The starting design is a 66-residue minibinder that rests its second and third helices against a polymerase nucleotidyl transferase domain-containing protein from Methylobacterium.

Target: MTKPASVAELVPATGEYPALKTLLKRIEAVYAPEDVLLFGSRAKGTAGPDSDWDLLVVLPDDADERLLDPLLGYETQRGSGIYADVLCSFKSEFLADLGVANSRTRDIAGHAVRVFSR

Starting design: MLEEALAAFRAYVEARGVVSRSSLGRYILRNFREAQFATSPRKRARAVRYLRRLIPVDERERAAAQ

Predicted starting complex, target first:
């Protein structure tokens, strides 16, 4: 398989999660992302009621680098009604790690669900 | 210096204990792992910068919760 050109090619599954509604609206407004991926136990279907929501915000490569600040992710999810880890990455950086054994990208791609796409 | 920063961060992480859900502690632990283990020097340096921003906020929030 050739290296994917897009996040959608890598992560074809999509889904809607009512609990994410408020947070996703905030993420769209704050980040203007290309995609948002749900991963971890919520995406695997192994989550209990108290499990965290693990999100990766995928930015276009020309986005402002200041958006990568993890404090912005924390503040965005604060008060959204759920506990979420909001991670952020440029698209090219995320896709480049596919070539790295045991990388976060390989792990995420194996089970992630796209919950927002431009 | 990177080594001195990592020693300070390790001391903070050890004193903090188990990371609570959705707390700033999870963001700190992820960046601490990046600072220690990322193969890219650029990613490690970035993680150090983020830890310096995250830790003071975490300290203030934990103090406020007492």
């Amino acid at each position: 398989m050739t290296k994917p050109a897009s996040v959608a090619e890598l992560v074809p599954a999509t889904g809607e999660y009512p609990a994410l509604k408020t947070l996703l609206k905030r993420i769209e407004a704050v980040y203007a992302p290309e995609d948002v991926l749900l991963f971890g136990s919520r995406a695997k279907g192994t989550a209990g009621p108290d499990s965290d929501w693990d999100l990766l915000v995928v930015l276009p490569d020309d986005a402002d680098e200041r958006l990568l600040d993890p404090l912005l992710g924390y503040e965005t999810q604060r008060g959204s009604g759920i506990y979420a880890d909001v991670l952020c990455s440029f698209k090219s950086e995320f896709l480049a790690d596919l070539g790295v054994a045991n990388s976060r990208t390989r792990d995420i791609a194996g089970h992630a669900v796209r919950v927002f796409s431009r | 210096m990177l080594e001195e920063a990592l020693a300070a961060f390790r001391a903070y992480v050890e004193a903090r204990g188990v990371v609570s859900r959705s707390s700033l502690g999870r963001y700190i632990l992820r960046n601490f792992r990046e600072a220690q283990f990322a193969t890219s020097p650029r990613k490690r340096a970035r993680a150090v910068r983020y830890l310096r921003r995250l830790i003071p906020v975490d300290e203030r929030e934990r103090a406020a919760a007492q």

All structures here are computed, and every verdict on binding is a prediction from a modeled interface, not a measurement.

The binder's second helix lies across the target's Tyr74 and the strand carrying Asp85. Its third helix covers the target's nonpolar Leu68, Pro70 and Leu71, and sets basic side chains against Glu65, Asp69, Glu93 and Asp97. Each variant is compared with the parent, the best design up to that point. Replaced residues are always the binder's.

Methionine in place of Val57 is predicted to impair binding. In the third helix, valine packs against the target's Leu71. The variant cannot be placed reliably, but a compact, branched side chain may suit this contact better than a long, flexible one.

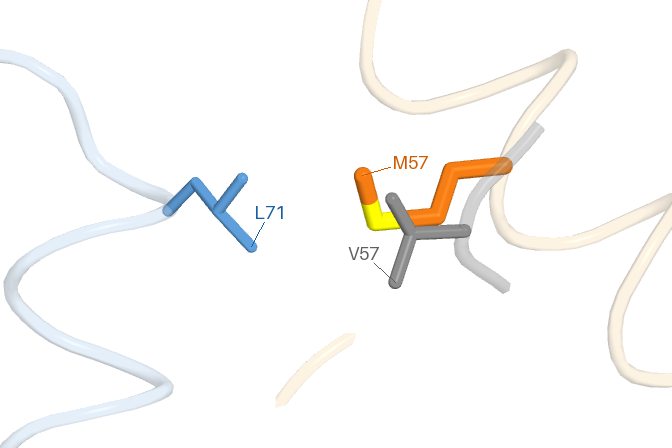
Methionine in place of Val57 near the target's Leu71, with the old side chain gray, the new one orange and target residues blue. In every panel, a dashed line is a polar contact in that particular model; the description keeps to bonds found in a majority of the models.

With glutamate in place of Arg21, the design scores below the parent. This loop arginine lies against the target's Asp50 and Asp52 and hydrogen bonds to the Asp50 backbone. The variant's position is uncertain, though repulsion between acids is a plausible cause.

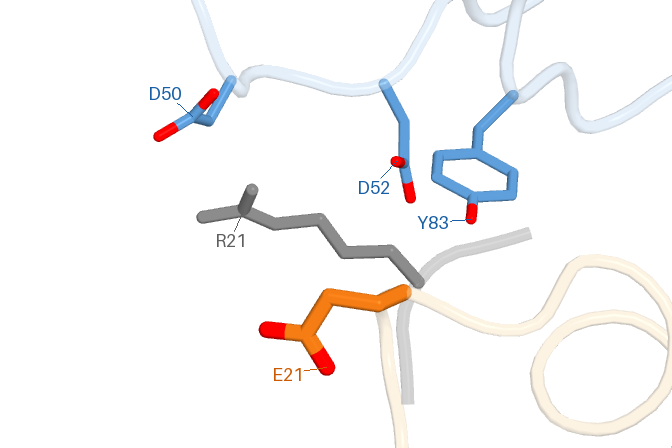
Glutamate in place of Arg21, overlaid on the parent's pose near the target's Asp50, Asp52 and Tyr83.

Glutamate in place of Arg26, in the second helix, is expected to make a weaker binder. Arginine forms salt bridges with the target's Asp52 and Asp85. No dependable pose emerges, but reversing the charge would turn both attractions into repulsions.

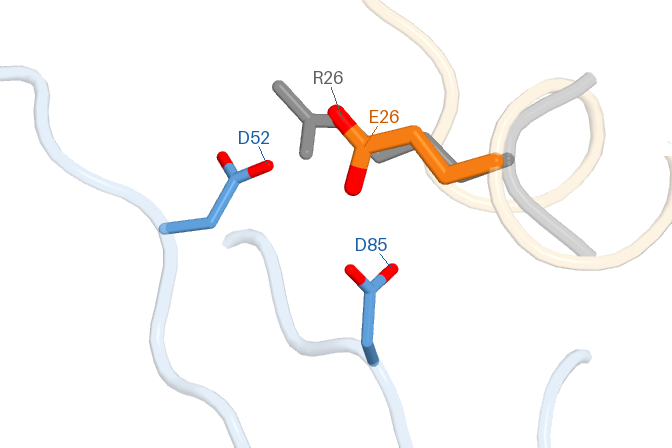
Glutamate in place of Arg26, overlaid on the parent's pose near the target's Asp52 and Asp85.

The variant with tryptophan in place of neighboring Tyr27 is predicted to bind worse. Tyrosine contacts the target's Pro70, Gly73, Tyr74 and Asp85, and hydrogen bonds to the backbone of Ala84 and Val86. The binding mode becomes unclear, perhaps because the larger ring lacks room.

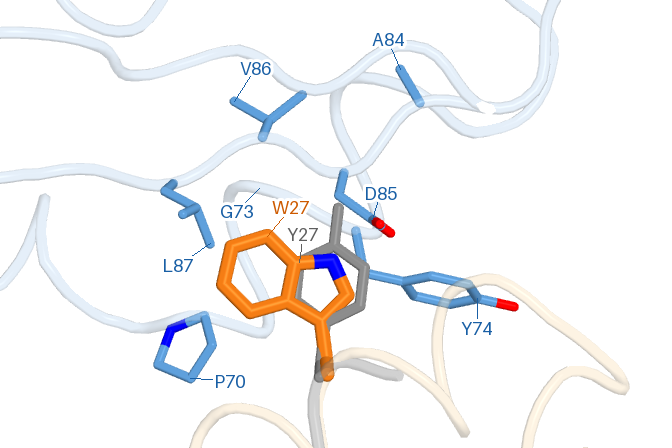
Tryptophan in place of Tyr27 among the target's Pro70, Gly73, Tyr74 and Ala84 to Leu87.

Lysine in place of Tyr50, in the third helix, scores below the parent. Tyrosine covers the target's Leu68, Asp69 and Pro70 and hydrogen bonds to the Leu68 backbone. The variant finds no convincing placement; a flexible, charged chain may be a poor substitute for a flat ring here.

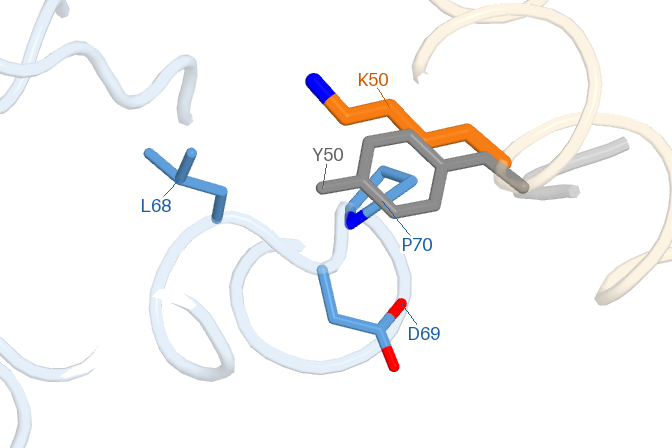
Lysine in place of Tyr50, overlaid on the parent's pose near the target's Leu68, Asp69 and Pro70.

Tryptophan in place of Leu24 is predicted to impair binding severely. Leucine sits in the second helix against the target's Tyr74. Crowding is a reasonable guess, although the model is too uncertain to show it.

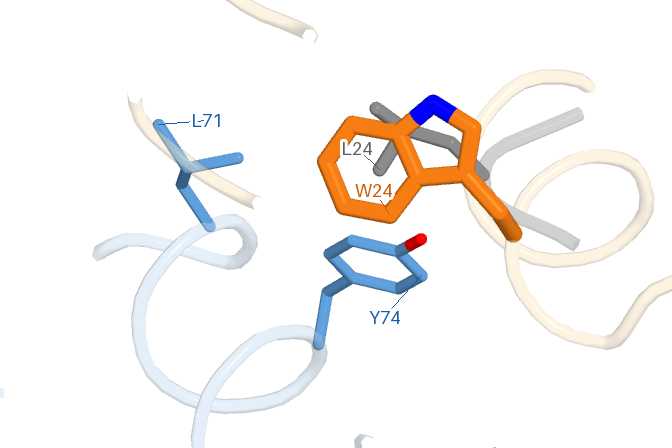
Tryptophan in place of Leu24, overlaid on the parent's pose near the target's Leu71 and Tyr74.

With leucine in place of Ser23, also in the second helix, the design is predicted to bind better. Serine only grazes the target's Tyr74, whereas leucine nestles among Tyr74, Gln77, Tyr83, Ala84 and Asp85, and its backbone hydrogen bonds to Tyr83. It appears to fill a partly nonpolar hollow that serine leaves open. Elsewhere, the binder's Arg46 gains a salt bridge to Glu65 and its Arg53 reaches Leu71, while its Ser22 eases off Tyr83 and its Tyr27 loses the Gly73 contact and Ala84 bond. This variant becomes the parent.

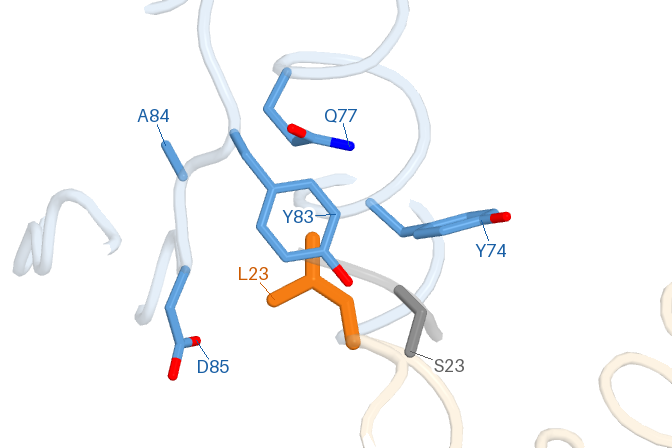
Leucine in place of Ser23 among the target's Tyr74, Gln77, Tyr83, Ala84 and Asp85.

Alanine in place of Ser22, together with lysine in place of Arg46, scores far below the parent. The loop serine just brushes the target's Tyr83, while the third-helix arginine bridges Glu65 and Glu93 and leans on Leu68. Lysine may be unable to span both acids, but the pose is unreliable and either replacement could be responsible.

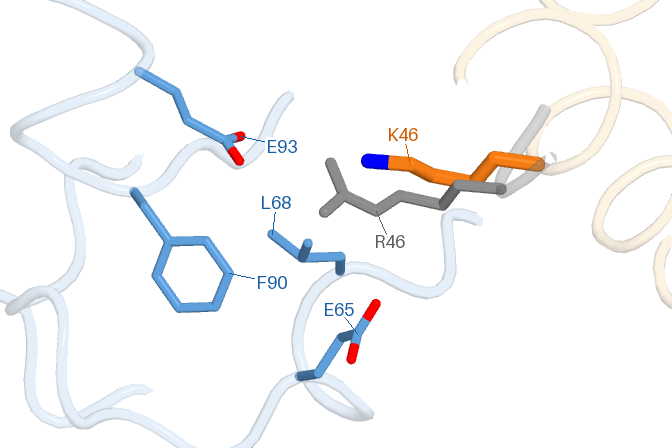
Lysine in place of Arg46 near the target's Glu65, Leu68, Phe90 and Glu93.

Proline in place of Glu61 is expected to give a much weaker binder. Despite lying near the target's like-charged Glu75, glutamate packs against and hydrogen bonds to Tyr74 and pairs with Arg78. The variant has no well-defined position; proline cannot make those polar contacts and may also distort the third helix.

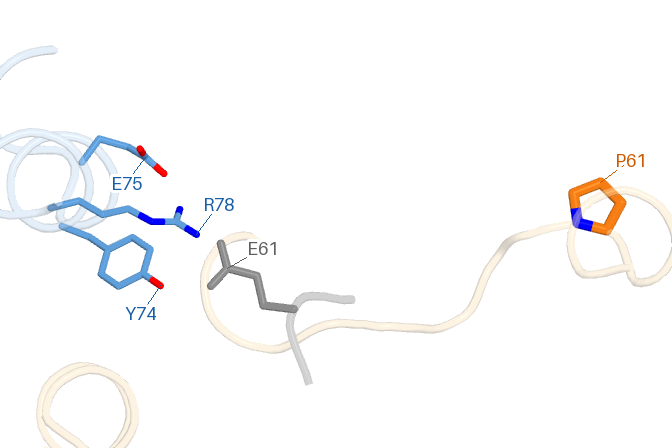
Proline in place of Glu61, overlaid on the parent's pose near the target's Tyr74, Glu75 and Arg78.

Histidine in place of Tyr50 is predicted to improve binding greatly. Both rings cover the target's Leu68, Asp69 and Pro70, and tyrosine's earlier backbone hydrogen bond is already absent in this parent. The only added contact is the binder's Arg53 packing against Asp69. A smaller ring may let the helix settle more comfortably, but the contacts hardly explain so large a gain. The replacement is carried forward.

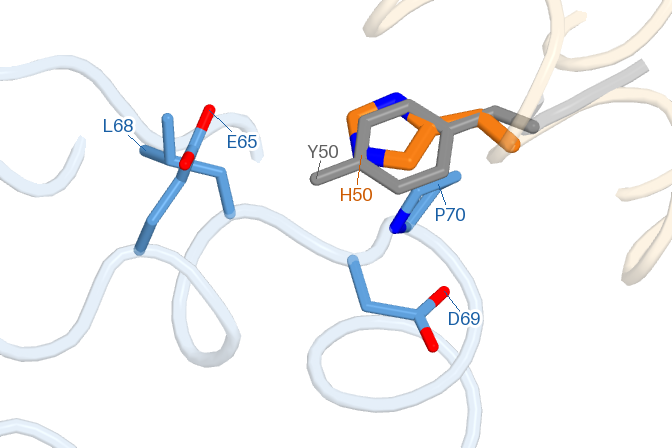
Histidine in place of Tyr50 beside the target's Glu65, Leu68, Asp69 and Pro70.

A variant with alanine in place of Ser22 and tryptophan in place of Leu54 is predicted to bind far worse. Serine has little contact with the target's Tyr83, while leucine, in the third helix, rests on Pro70 and Leu71. Tryptophan may be too bulky, though there is no trustworthy pose to check. Alanine at 22 is never tested alone and could contribute to both large drops in which it appears.

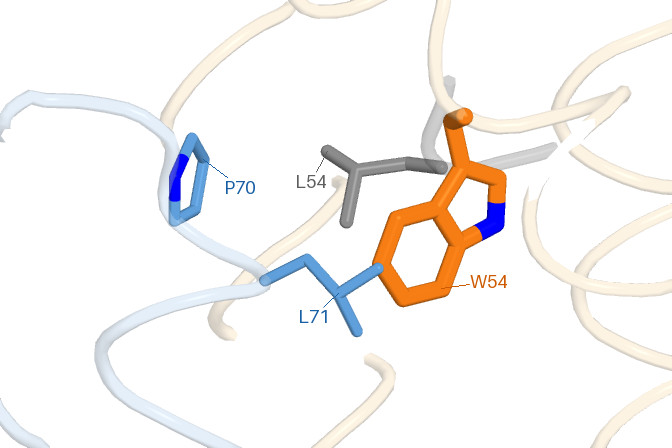
Tryptophan in place of Leu54 near the target's Pro70 and Leu71.

Lysine in place of Arg26, with arginine in place of Lys43, scores about level with the parent. Lys26 keeps the salt bridge to the target's Asp52 but loses that to Asp85, and the binder's Tyr27 loses a hydrogen bond it has by now formed with Asp85. In the third helix, Arg43 contacts Glu93 and pairs with Asp97 just as lysine does, and nearby Arg46 adds packing against Glu65. Preserving both charges seems sufficient, although opposing effects could cancel. Neither replacement is kept from this variant.

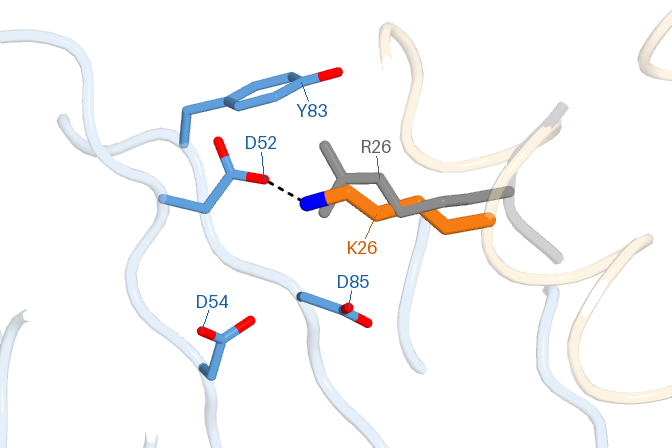
Lysine in place of Arg26 near the target's Asp52, Asp54, Tyr83 and Asp85.

Alanine in place of Tyr27, again with arginine in place of Lys43, is expected to make a stronger binder. Tyrosine's packing on the target's Pro70 and Tyr74 and its hydrogen bonds to Asp85 and the Val86 backbone give way to a faint touch on Pro70. Arg43 retains lysine's contacts, and the binder's Arg46 again packs against Glu65. The contacts do not account for the gain. Relief of crowding at 27 would fit the tryptophan result, but neither replacement is isolated. Both pass into the new parent.

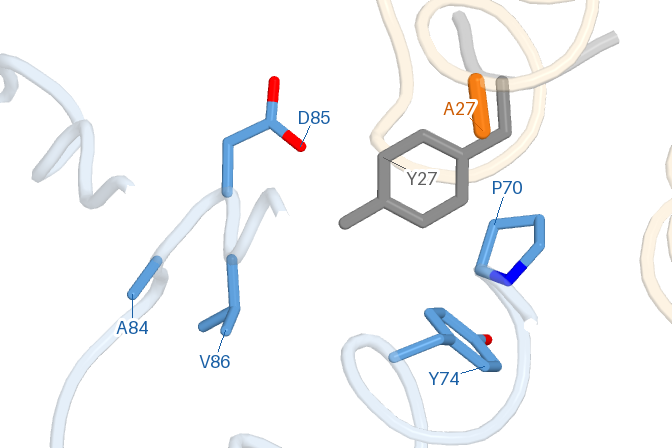
Alanine in place of Tyr27 near the target's Pro70, Tyr74, Ala84, Asp85 and Val86.

Together, histidine in place of Arg30 and glutamine in place of Arg43 are predicted to impair binding sharply. In the second helix, Arg30 pairs with the target's Asp85 and packs on Leu87 and the like-charged Arg104; histidine contacts only Arg104, adding a hydrogen bond to it. Gln43 still touches Glu93 but gives up the Asp97 salt bridge. The binder's Thr39 gains a hydrogen bond to Asp97, and its Arg53 stops packing on Asp69. The two lost salt bridges probably outweigh the new bonds, though their shares are unknown.

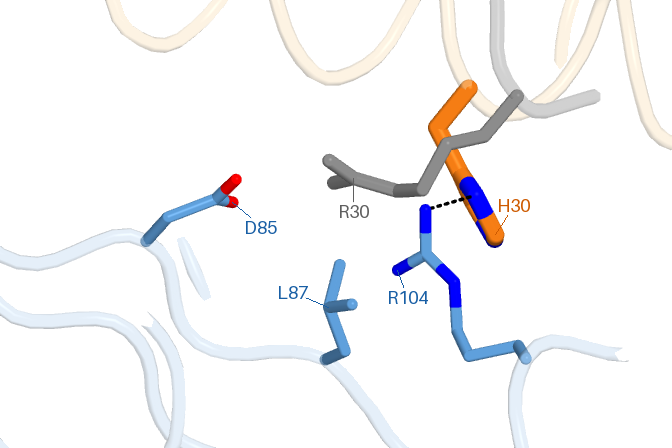
Histidine in place of Arg30 near the target's Asp85, Leu87 and Arg104.

Glycine in place of Leu23 scores far below the parent. The packing from the target's Tyr74 across to Asp85 and the hydrogen bond to Tyr83 disappear, leaving only a glancing contact with Asp85. The binder's Arg26 picks up some packing there, apparently too little to compensate. Glycine may also loosen the helix, but alongside the serine comparison this suggests that the hollow needs filling.

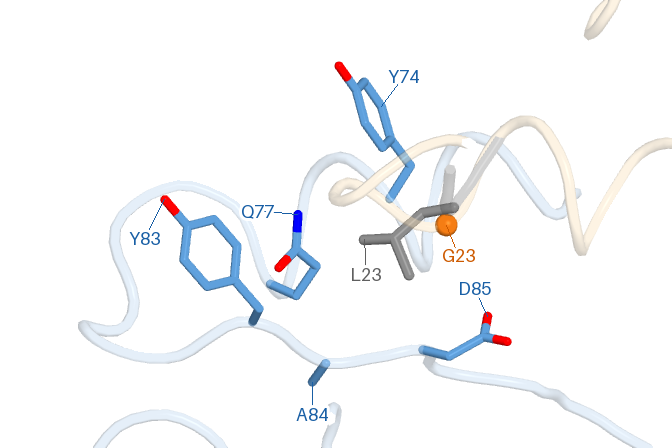
Glycine in place of Leu23 near the target's Tyr74, Gln77, Tyr83, Ala84 and Asp85.

With glutamate in place of Ala15 and lysine in place of Arg21, predicted binding is essentially unchanged. Position 15, in the first helix, has no lasting target contact with either side chain. Arg21 no longer has one in this parent, and lysine merely skims the target's Tyr83. Both sites seem peripheral here, and the parent stays.

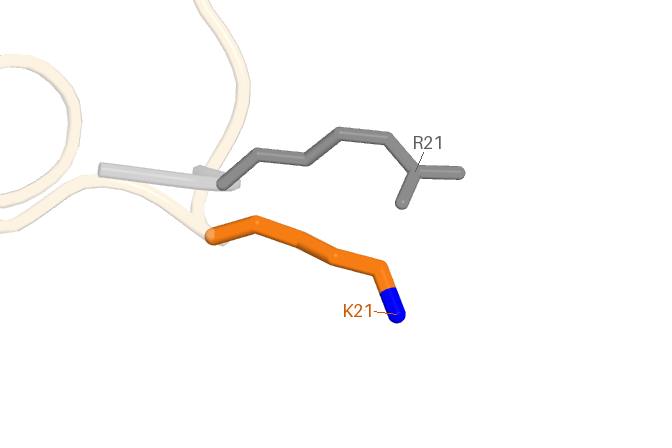
Lysine in place of Arg21, with no target residue close enough to be drawn.

The best design overall carries leucine in place of Ser23, alanine in place of Tyr27, arginine in place of Lys43 and histidine in place of Tyr50. It has a confidently modeled interface and is predicted to bind far better than the starting design.

Final design: MLEEALAAFRAYVEARGVVSRSLLGRAILRNFREAQFATSPRRRARAVRHLRRLIPVDERERAAAQ

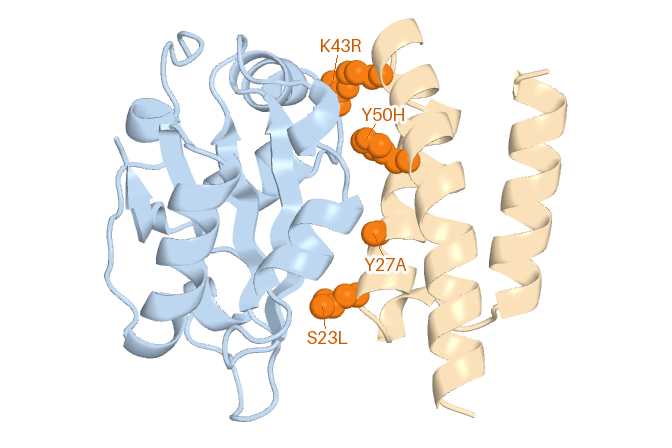
The final complex, with the target pale blue, the binder pale orange and the side chains that differ from the start as orange spheres.

For this target, the predictions favor well-fitted packing surrounded by positive charge. The clearest preferences are leucine at binder position 23, in the hollow between the target's Tyr74 and Tyr83, and a small histidine ring at 50, over Leu68 to Pro70. Modest aliphatic side chains at 24, 54 and 57 cover the target's Tyr74, Pro70 and Leu71, and alanine suffices at 27, at least alongside Arg43.

Around that core, the favored design sets arginines at 26 and 30 against the target's Asp52 and Asp85, at 43 against Asp97, and at 46 between Glu65 and Glu93. Those at 42, 49 and 53 pair with Glu65 or Asp69 but are never varied. Glutamate at 61 supplies the opposite charge for the target's Arg78.

The predictions argue against acids at 21 or 26, glycine at 23, lysine at 50, proline at 61 and extra bulk at 24, 27 or 57. On the weaker evidence of paired replacements, they also discourage tryptophan at 54, alanine at 22, lysine at 46 and giving up the charges at 30 and 43.